Student: A tryptophan sits among arginines and tyrosines at this site on the Rgg C-terminal domain-containing protein, an HTH-type transcriptional regulator from Lactococcus lactis.

The target sequence is: MNKIVVKINLAMAKGSTVFKEDTDFLMNYLESISEWGRYELWIFGNCLRHFDDNALEYYGMQILGKANYYHSIHLNQQIVIRTFLNLIDTWLRRENLMQAFKYINHLNEIGISINFFYEKIILKYHEAHYKVLQKQNGAIEEMKKHAQTLGDYGYSVEAKALFEEIEKL

The starting 66-residue minibinder is: MFKKVLADAFGDKEEEVSIEFLDEEKKEDAIIYFFDAKPKSGQLVEALVIYLLEDKEYDVPPPAKL

A model of the two together, with the target as the first chain:
Amino acid sequence: MNKIVVKINLAMAKGSTVFKEDTDFLMNYLESISEWGRYELWIFGNCLRHFDDNALEYYGMQILGKANYYHSIHLNQQIVIRTFLNLIDTWLRRENLMQAFKYINHLNEIGISINFFYEKIILKYHEAHYKVLQKQNGAIEEMKKHAQTLGDYGYSVEAKALFEEIEKL
Amino acid sequence: MFKKVLADAFGDKEEEVSIEFLDEEKKEDAIIYFFDAKPKSGQLVEALVIYLLEDKEYDVPPPAKL
């Protein structure tokens, strides 16, 4: 008799309910898997904030080095792109421009398909955030422009969260 | 069926939830289905439904607690 297990991840905006033993279990699982698929990327993307800089850098480099492999096995590119966007966001929050730029540059080199409108706008928002950290004039207004674009095209919950983030800068 | 399962997990009525299928991934003892879901709250989440195959024993990582 088959069983169905439902796993749900909510955005971390209101404070995570993920306990330390759950995080340790998930990290041990990830370490045991030699070939990461979508499930492992999903786990990693939801646990990013719990990794220290060394672990985050290590796993990010492993995923980056396997990008062509993921394409060759027809892995849905959306999860790979979302994982890189989450890495960029995390490194920007840590104000580590070198690490953030690594993934920004990668996404710009491969290009995000027009089919992934949300992801394209999030990348532009992160690029503007990168410019804010570089102290470029007008970069905050660029961030607001991209957040507004998402809101104008139906992503009102997400846009609200982005505007709240901008207020904290 | 997936929509009802996810709505029940959110604590919402099925008609209050929207889902978009993203991918499926076969593991040795399970099939994992991935969705973008919007519960009644409107917050976009990437959710999954794990279908455990009866004839296999399989340690699945614990569900994310949210």
């Amino acid at each position: 008799m088959n069983k169905i297990v439902v796993k749900i991840n909510l955005a971390m905006a209101k404070g995570s309910t993920v306990f330390k033993e759950d995080t340790d279990f998930l990290m041990n699982y990830l370490e045991s898997i030699s070939e990461w698929g979508r499930y492992e990327l999903w786990i990693f993307g939801n646990c990013l904030r719990h990794f220290d800089d060394n672990a985050l850098e290590y796993y990010g480099m492993q995923i980056l080095g396997k990008a062509n492999y993921y394409h060759s096995i027809h892995l849905n590119q959306q999860i790979v792109i979302r994982t890189f966007l989450n890495l960029i966001d995390t490194w920007l929050r840590r104000e580590n421009l070198m690490q953030a730029f690594k993934y920004i540059n990668h996404l710009n080199e491969i290009g995000i398909s027009i089919n992934f409108f949300y992801e394209k706008i999030i990348l532009k928002y992160h690029e503007a955030h990168y410019k804010v950290l570089q102290k470029q004039n007008g970069a905050i207004e660029e961030m607001k422009k991209h957040a507004q674009t998402l809101g104008d095209y139906g992503y009102s919950v997400e846009a609200k969260a982005l505007f709240e983030e901008i207020e904290k800068l | 069926m997936f929509k009802k399962v996810l709505a029940d997990a959110f604590g919402d009525k099925e008609e209050e939830v929207s889902i978009e299928f993203l991918d499926e991934e076969k593991k040795e003892d399970a099939i994992i289905y991935f969705f973008d879901a919007k519960p009644k709250s409107g917050q976009l989440v990437e959710a999954l439904v794990i279908y455990l195959l009866e004839d296999k024993e399989y340690d699945v990582p614990p569900p994310a607690k949210l």

Tutor: That is the target's Trp42, which meets the binder's Phe34, Glu46 and Leu48. Every structure and change in binding here is computed, not measured.

Student: So if I introduce L22A+G42D into the binder, does predicted binding go down?

Tutor: Yes, it drops sharply. Binder Leu22 rests against target Arg38, while binder Gly42 grazes target Val157. Alanine may lose packing and aspartate may strain the loop, but the mutant has no reliable pose to check.

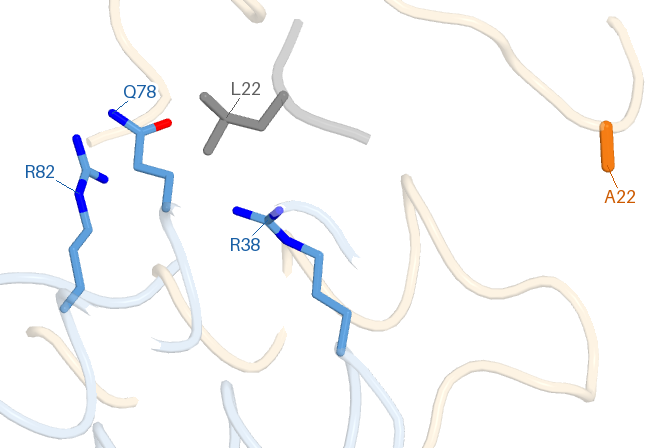
L22A near target Arg38, Gln78 and Arg82, with the old side chain gray, the new one orange and target residues blue. Dashes in these pictures mark polar contacts in a single prediction; the description keeps to bonds found in a majority of the models.

Student: Is the binder expected to bind better with F34E+D36Y+K65T?

Tutor: No, far worse. Binder Phe34 covers target Arg38, Tyr39 and Trp42, binder Asp36 pairs with target Arg82, and binder Lys65 has no lasting contact. Losing aromatic packing and a salt bridge could explain why no credible complex emerges.

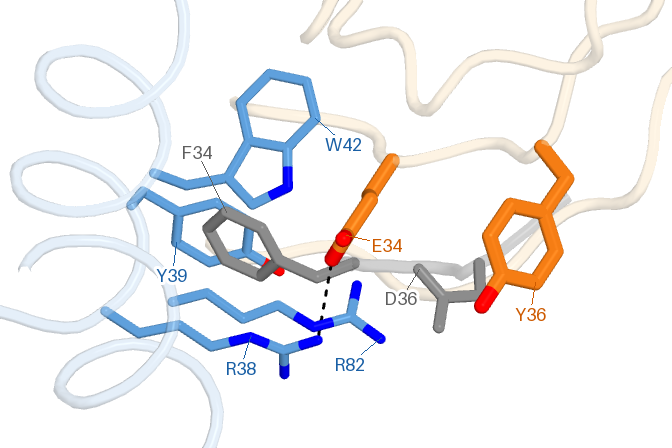
F34E+D36Y beside target Arg38, Tyr39, Trp42 and Arg82.

Student: True or false: K38R+E46D+A64P would outperform the incumbent, our best design so far, in predicted binding.

Tutor: True, and it becomes the incumbent. Binder Ala64 only brushes target Ile8, whereas proline packs against target Trp42 and Asn46. The binder's shorter Asp46 gives up salt bridges to target Arg38 and Arg82, and its own new Arg38 finds no steady partner. The pose shifts, bringing binder Asp55 to target Lys3, so no single replacement earns the credit.

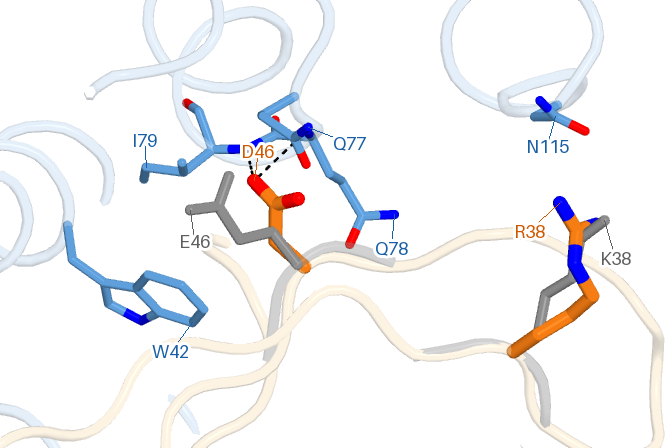
E46D+K38R with target Trp42, Gln78 and Ile79.

Student: If I add R38T+L48F+P64W, does modelled binding fall?

Tutor: Yes, steeply. The binder's Arg38 has no stable contact to lose, but its Leu48 and Pro64 both lie against target Trp42. Larger rings may crowd that patch, though there is no dependable pose to show it.

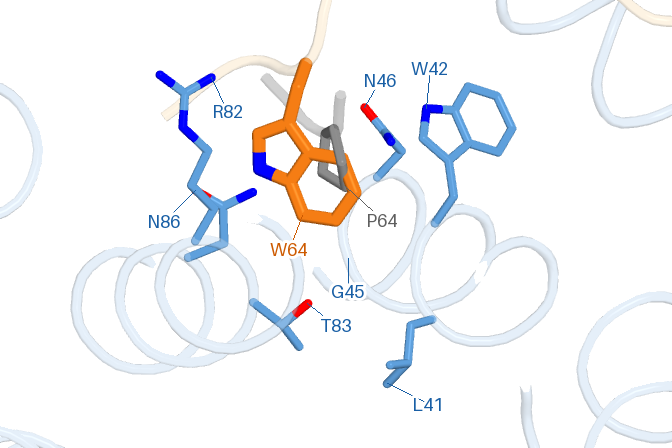
P64W among target Trp42, Asn46 and Arg82.

Student: Is binding predicted to improve with E25N+L48M+E54T?

Tutor: No, it is much worse, with no convincing pose. Binder Glu25 hydrogen-bonds to the backbone of target Arg38 and Tyr39, which the shorter, neutral asparagine may not reach. Flexible methionine might also fit target Tyr39 and Trp42 less well than leucine. Binder Glu54 has no regular partner.

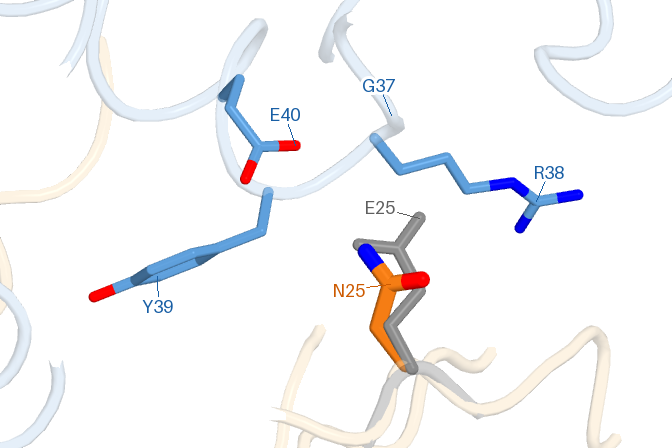
E25N beside target Gly37, Arg38, Tyr39 and Glu40.

Student: True or false: Q43S+L44Y+D55Y would beat the incumbent.

Tutor: False, it is predicted to fall far short. The binder's Gln43 and Leu44 make no persistent contact, while its Asp55 pairs with target Lys3. Tyrosine removes that charge, but without a trustworthy pose the cause stays open.

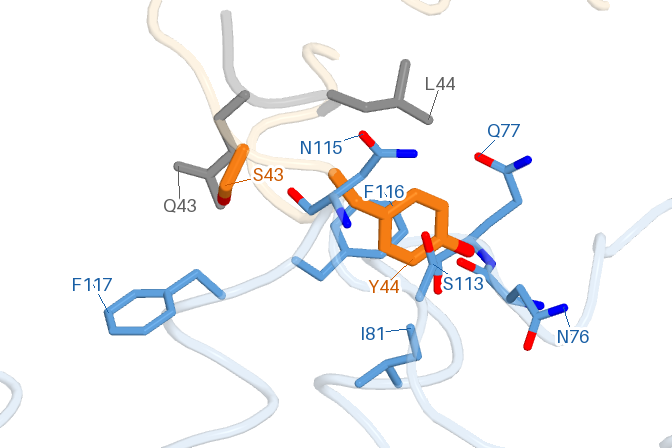
L44Y+Q43S near target Asn76, Gln77 and Phe116.

Student: With D46N alone, does predicted binding go down?

Tutor: Yes, a long way, and no clear pose remains. Binder Asp46 only skims target Trp42 and Ile79, so direct contacts explain little. Asparagine is similar in size, which suggests that negative charge matters here, perhaps because of the target's nearby arginines.

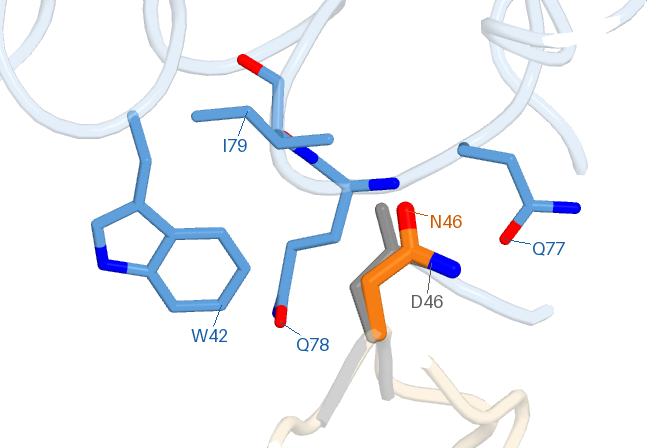
D46N with target Trp42, Gln78 and Ile79.

Student: Should the binder bind better with Q43Y?

Tutor: No, the prediction is worse. Binder Gln43 has no steady contact, and tyrosine just reaches target Val157 in a different pose. The ring may favor a poorer arrangement.

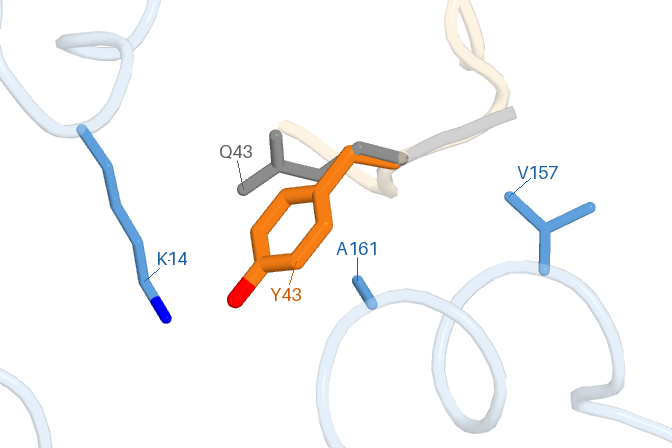
Q43Y near target Lys14, Val157 and Ala161.

Student: True or false: E25V+P63W would outperform the incumbent.

Tutor: False, its computed binding is far weaker, and its placement uncertain. Valine cannot make binder Glu25's hydrogen bonds to the target backbone, and tryptophan adds bulk where binder Pro63 lightly meets target Trp42. Either could be responsible.

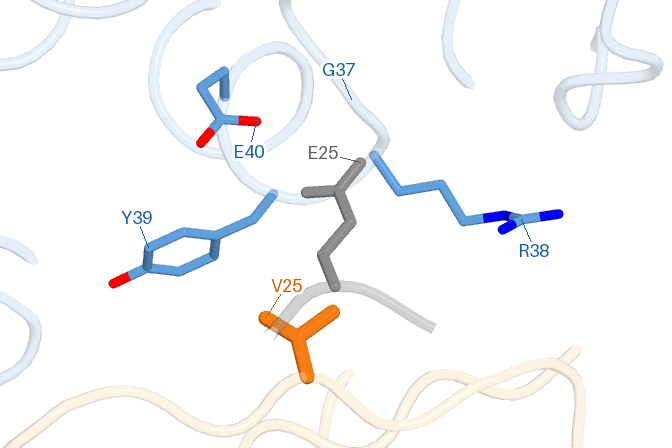
E25V beside target Gly37, Arg38, Tyr39 and Glu40.

Student: So if I introduce Q43Y+E54N, does expected binding drop?

Tutor: Yes, it drops. Neither original residue holds the target. Now binder Tyr43 packs against target Val157 and binder Asn54 grazes target Asn2, again in a different pose. New contacts need not mean a better interface overall.

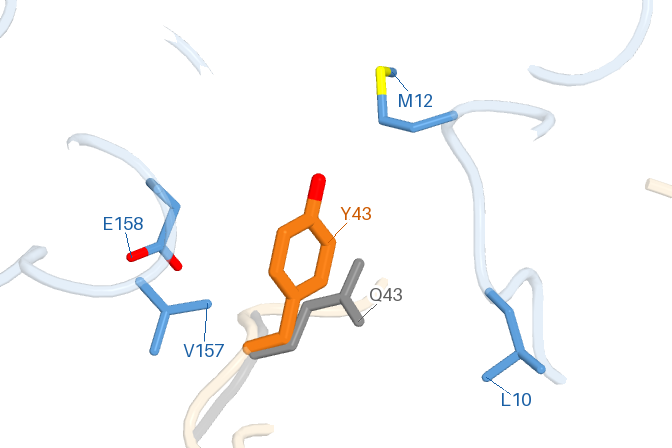
Q43Y with target Met12, Val157 and Glu158.

Student: Does the binder do better with K27R+D55E+P64G?

Tutor: No, predicted binding is far worse, with no settled pose. The binder's Lys27 and Asp55 pair with target Glu40 and Lys3, respectively, and their replacements keep the charges but alter the reach. Glycine removes the proline ring from target Trp42 and Asn46 and may loosen the loop. These effects cannot be separated.

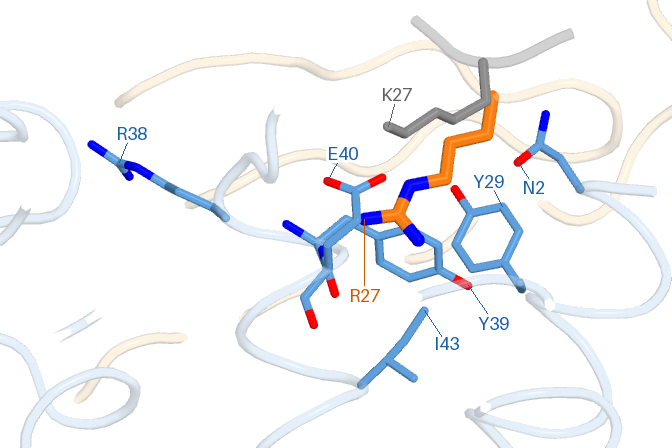
K27R near target Asn2, Tyr39 and Glu40.

Student: True or false: D46E+D59I would outperform the incumbent.

Tutor: True, it is predicted to bind better, and both replacements carry forward. Restored binder Glu46 packs against target Trp42, hydrogen-bonds to it through the binder backbone and reaches target Arg82 for a salt bridge. Binder Ile59 loses aspartate's faint touch on target Leu10. Glutamate's length is a plausible reason, though it is not isolated.

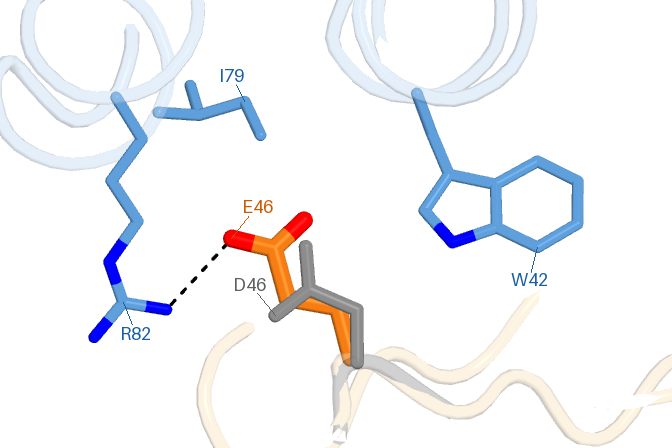
D46E beside target Trp42, Ile79 and Arg82.

Student: If I introduce E46R, does modelled binding go down?

Tutor: Yes, heavily. The arginine leaves target Trp42 and Arg82 for His74, Leu75 and Gln78. As the pose shifts, the binder's Leu22 and Glu25 lose their packing against target Arg38. Repulsion from the target's arginines is a likely cause, consistent with an acid suiting this position.

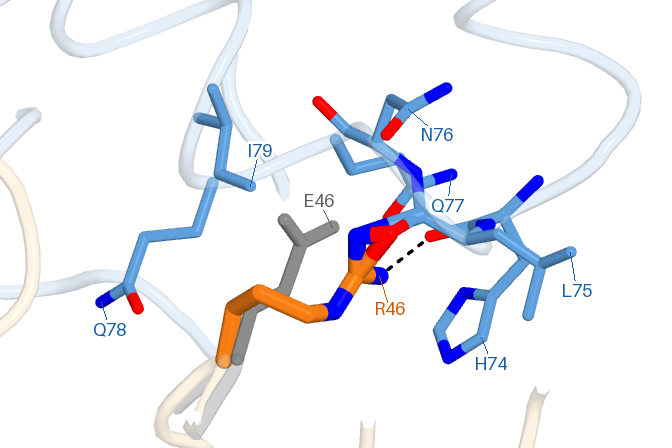
E46R with target His74, Leu75 and Gln78.

Student: Is binding expected to be better with D55S?

Tutor: No, worse. Binder Asp55 has no lasting contact in this incumbent, and neither does serine, so local contacts do not explain it. The pose shifts, however, separating binder Asp36 from target Arg82 and binder Arg38 from target Glu158.

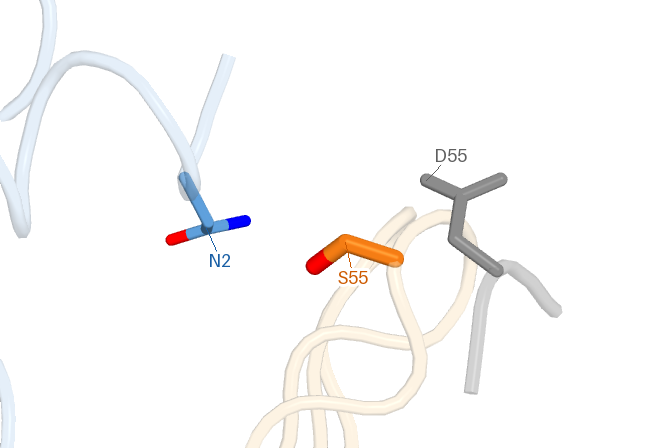
D55S near target Asn2.

Student: True or false: P64S would beat the incumbent.

Tutor: True, computed binding improves, and this mutant takes over. Proline rests against target Asn46, whereas serine hydrogen-bonds to it, which may suit that polar amide better. Elsewhere, the binder's Ala30, Leu44 and Ile59 gain packing against target Val5, Tyr155 and Asn9, respectively, although its Glu46 loses the bridge to target Arg82 and the hydrogen bond to Trp42.

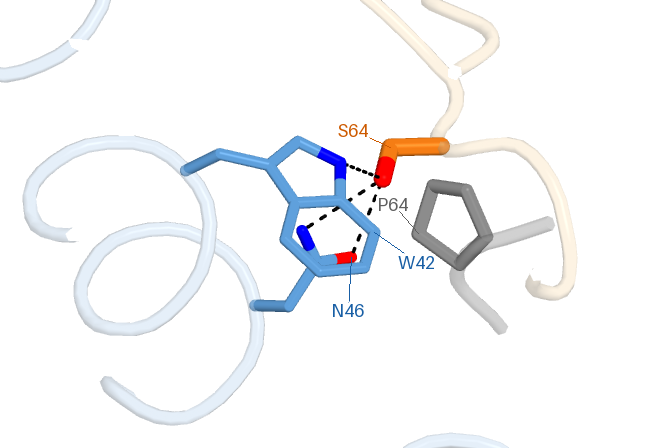
P64S beside target Trp42 and Asn46.

Student: And if I introduce L22G, does predicted binding go down?

Tutor: Yes, it falls. Binder Leu22 packs against target Arg38, which glycine hardly reaches. Packing against target Val5 and Val6 is lost too, perhaps because glycine loosens the binder's sheet.

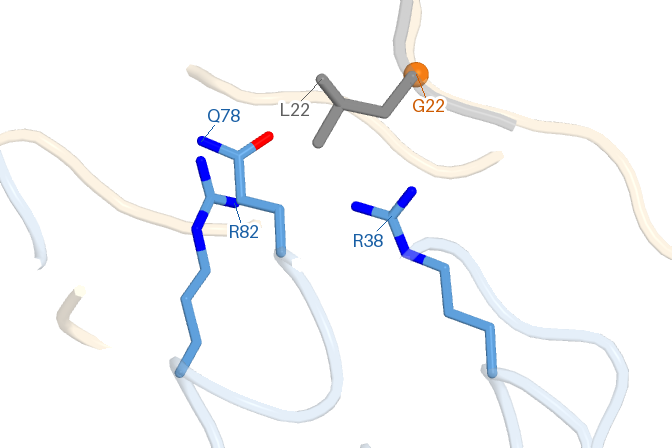
L22G near target Arg38, Gln78 and Arg82.

Student: Which design ranks highest overall?

Tutor: The one carrying K38R+D59I+P64S, which is predicted to bind far better than the start.

Its sequence is: MFKKVLADAFGDKEEEVSIEFLDEEKKEDAIIYFFDARPKSGQLVEALVIYLLEDKEYIVPPPSKL

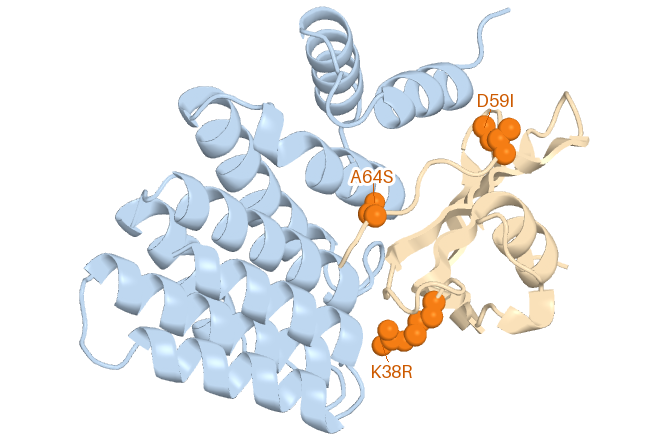
The final complex, with the target pale blue, the binder pale orange and the K38R+D59I+P64S side chains as orange spheres.

Student: What does this target want from a binder?

Tutor: The predictions favor hydrophobic side chains over the target's Arg38, Tyr39 and Trp42, supplied by the binder's Leu22, Ile32, Phe34 and Leu48. They also favor an acid at binder position 46, where glutamate finally pairs with target Arg38, and a small hydrogen-bonding residue at 64, facing target Asn46.

Around these, binder Glu25 holds the target backbone, while the binder's Lys27, Asp36, Arg38 and Asp55 pair with target Glu40, Arg82, Glu158 and Lys3, respectively. Most of those roles rest on modelled contacts and combined replacements.

On the binder, the predictions disfavor asparagine or arginine at 46, glycine at 22, tyrosine at 43 and serine at 55. Less certainly, they also disfavor large rings at 48, 63 and 64, beside the target's Trp42.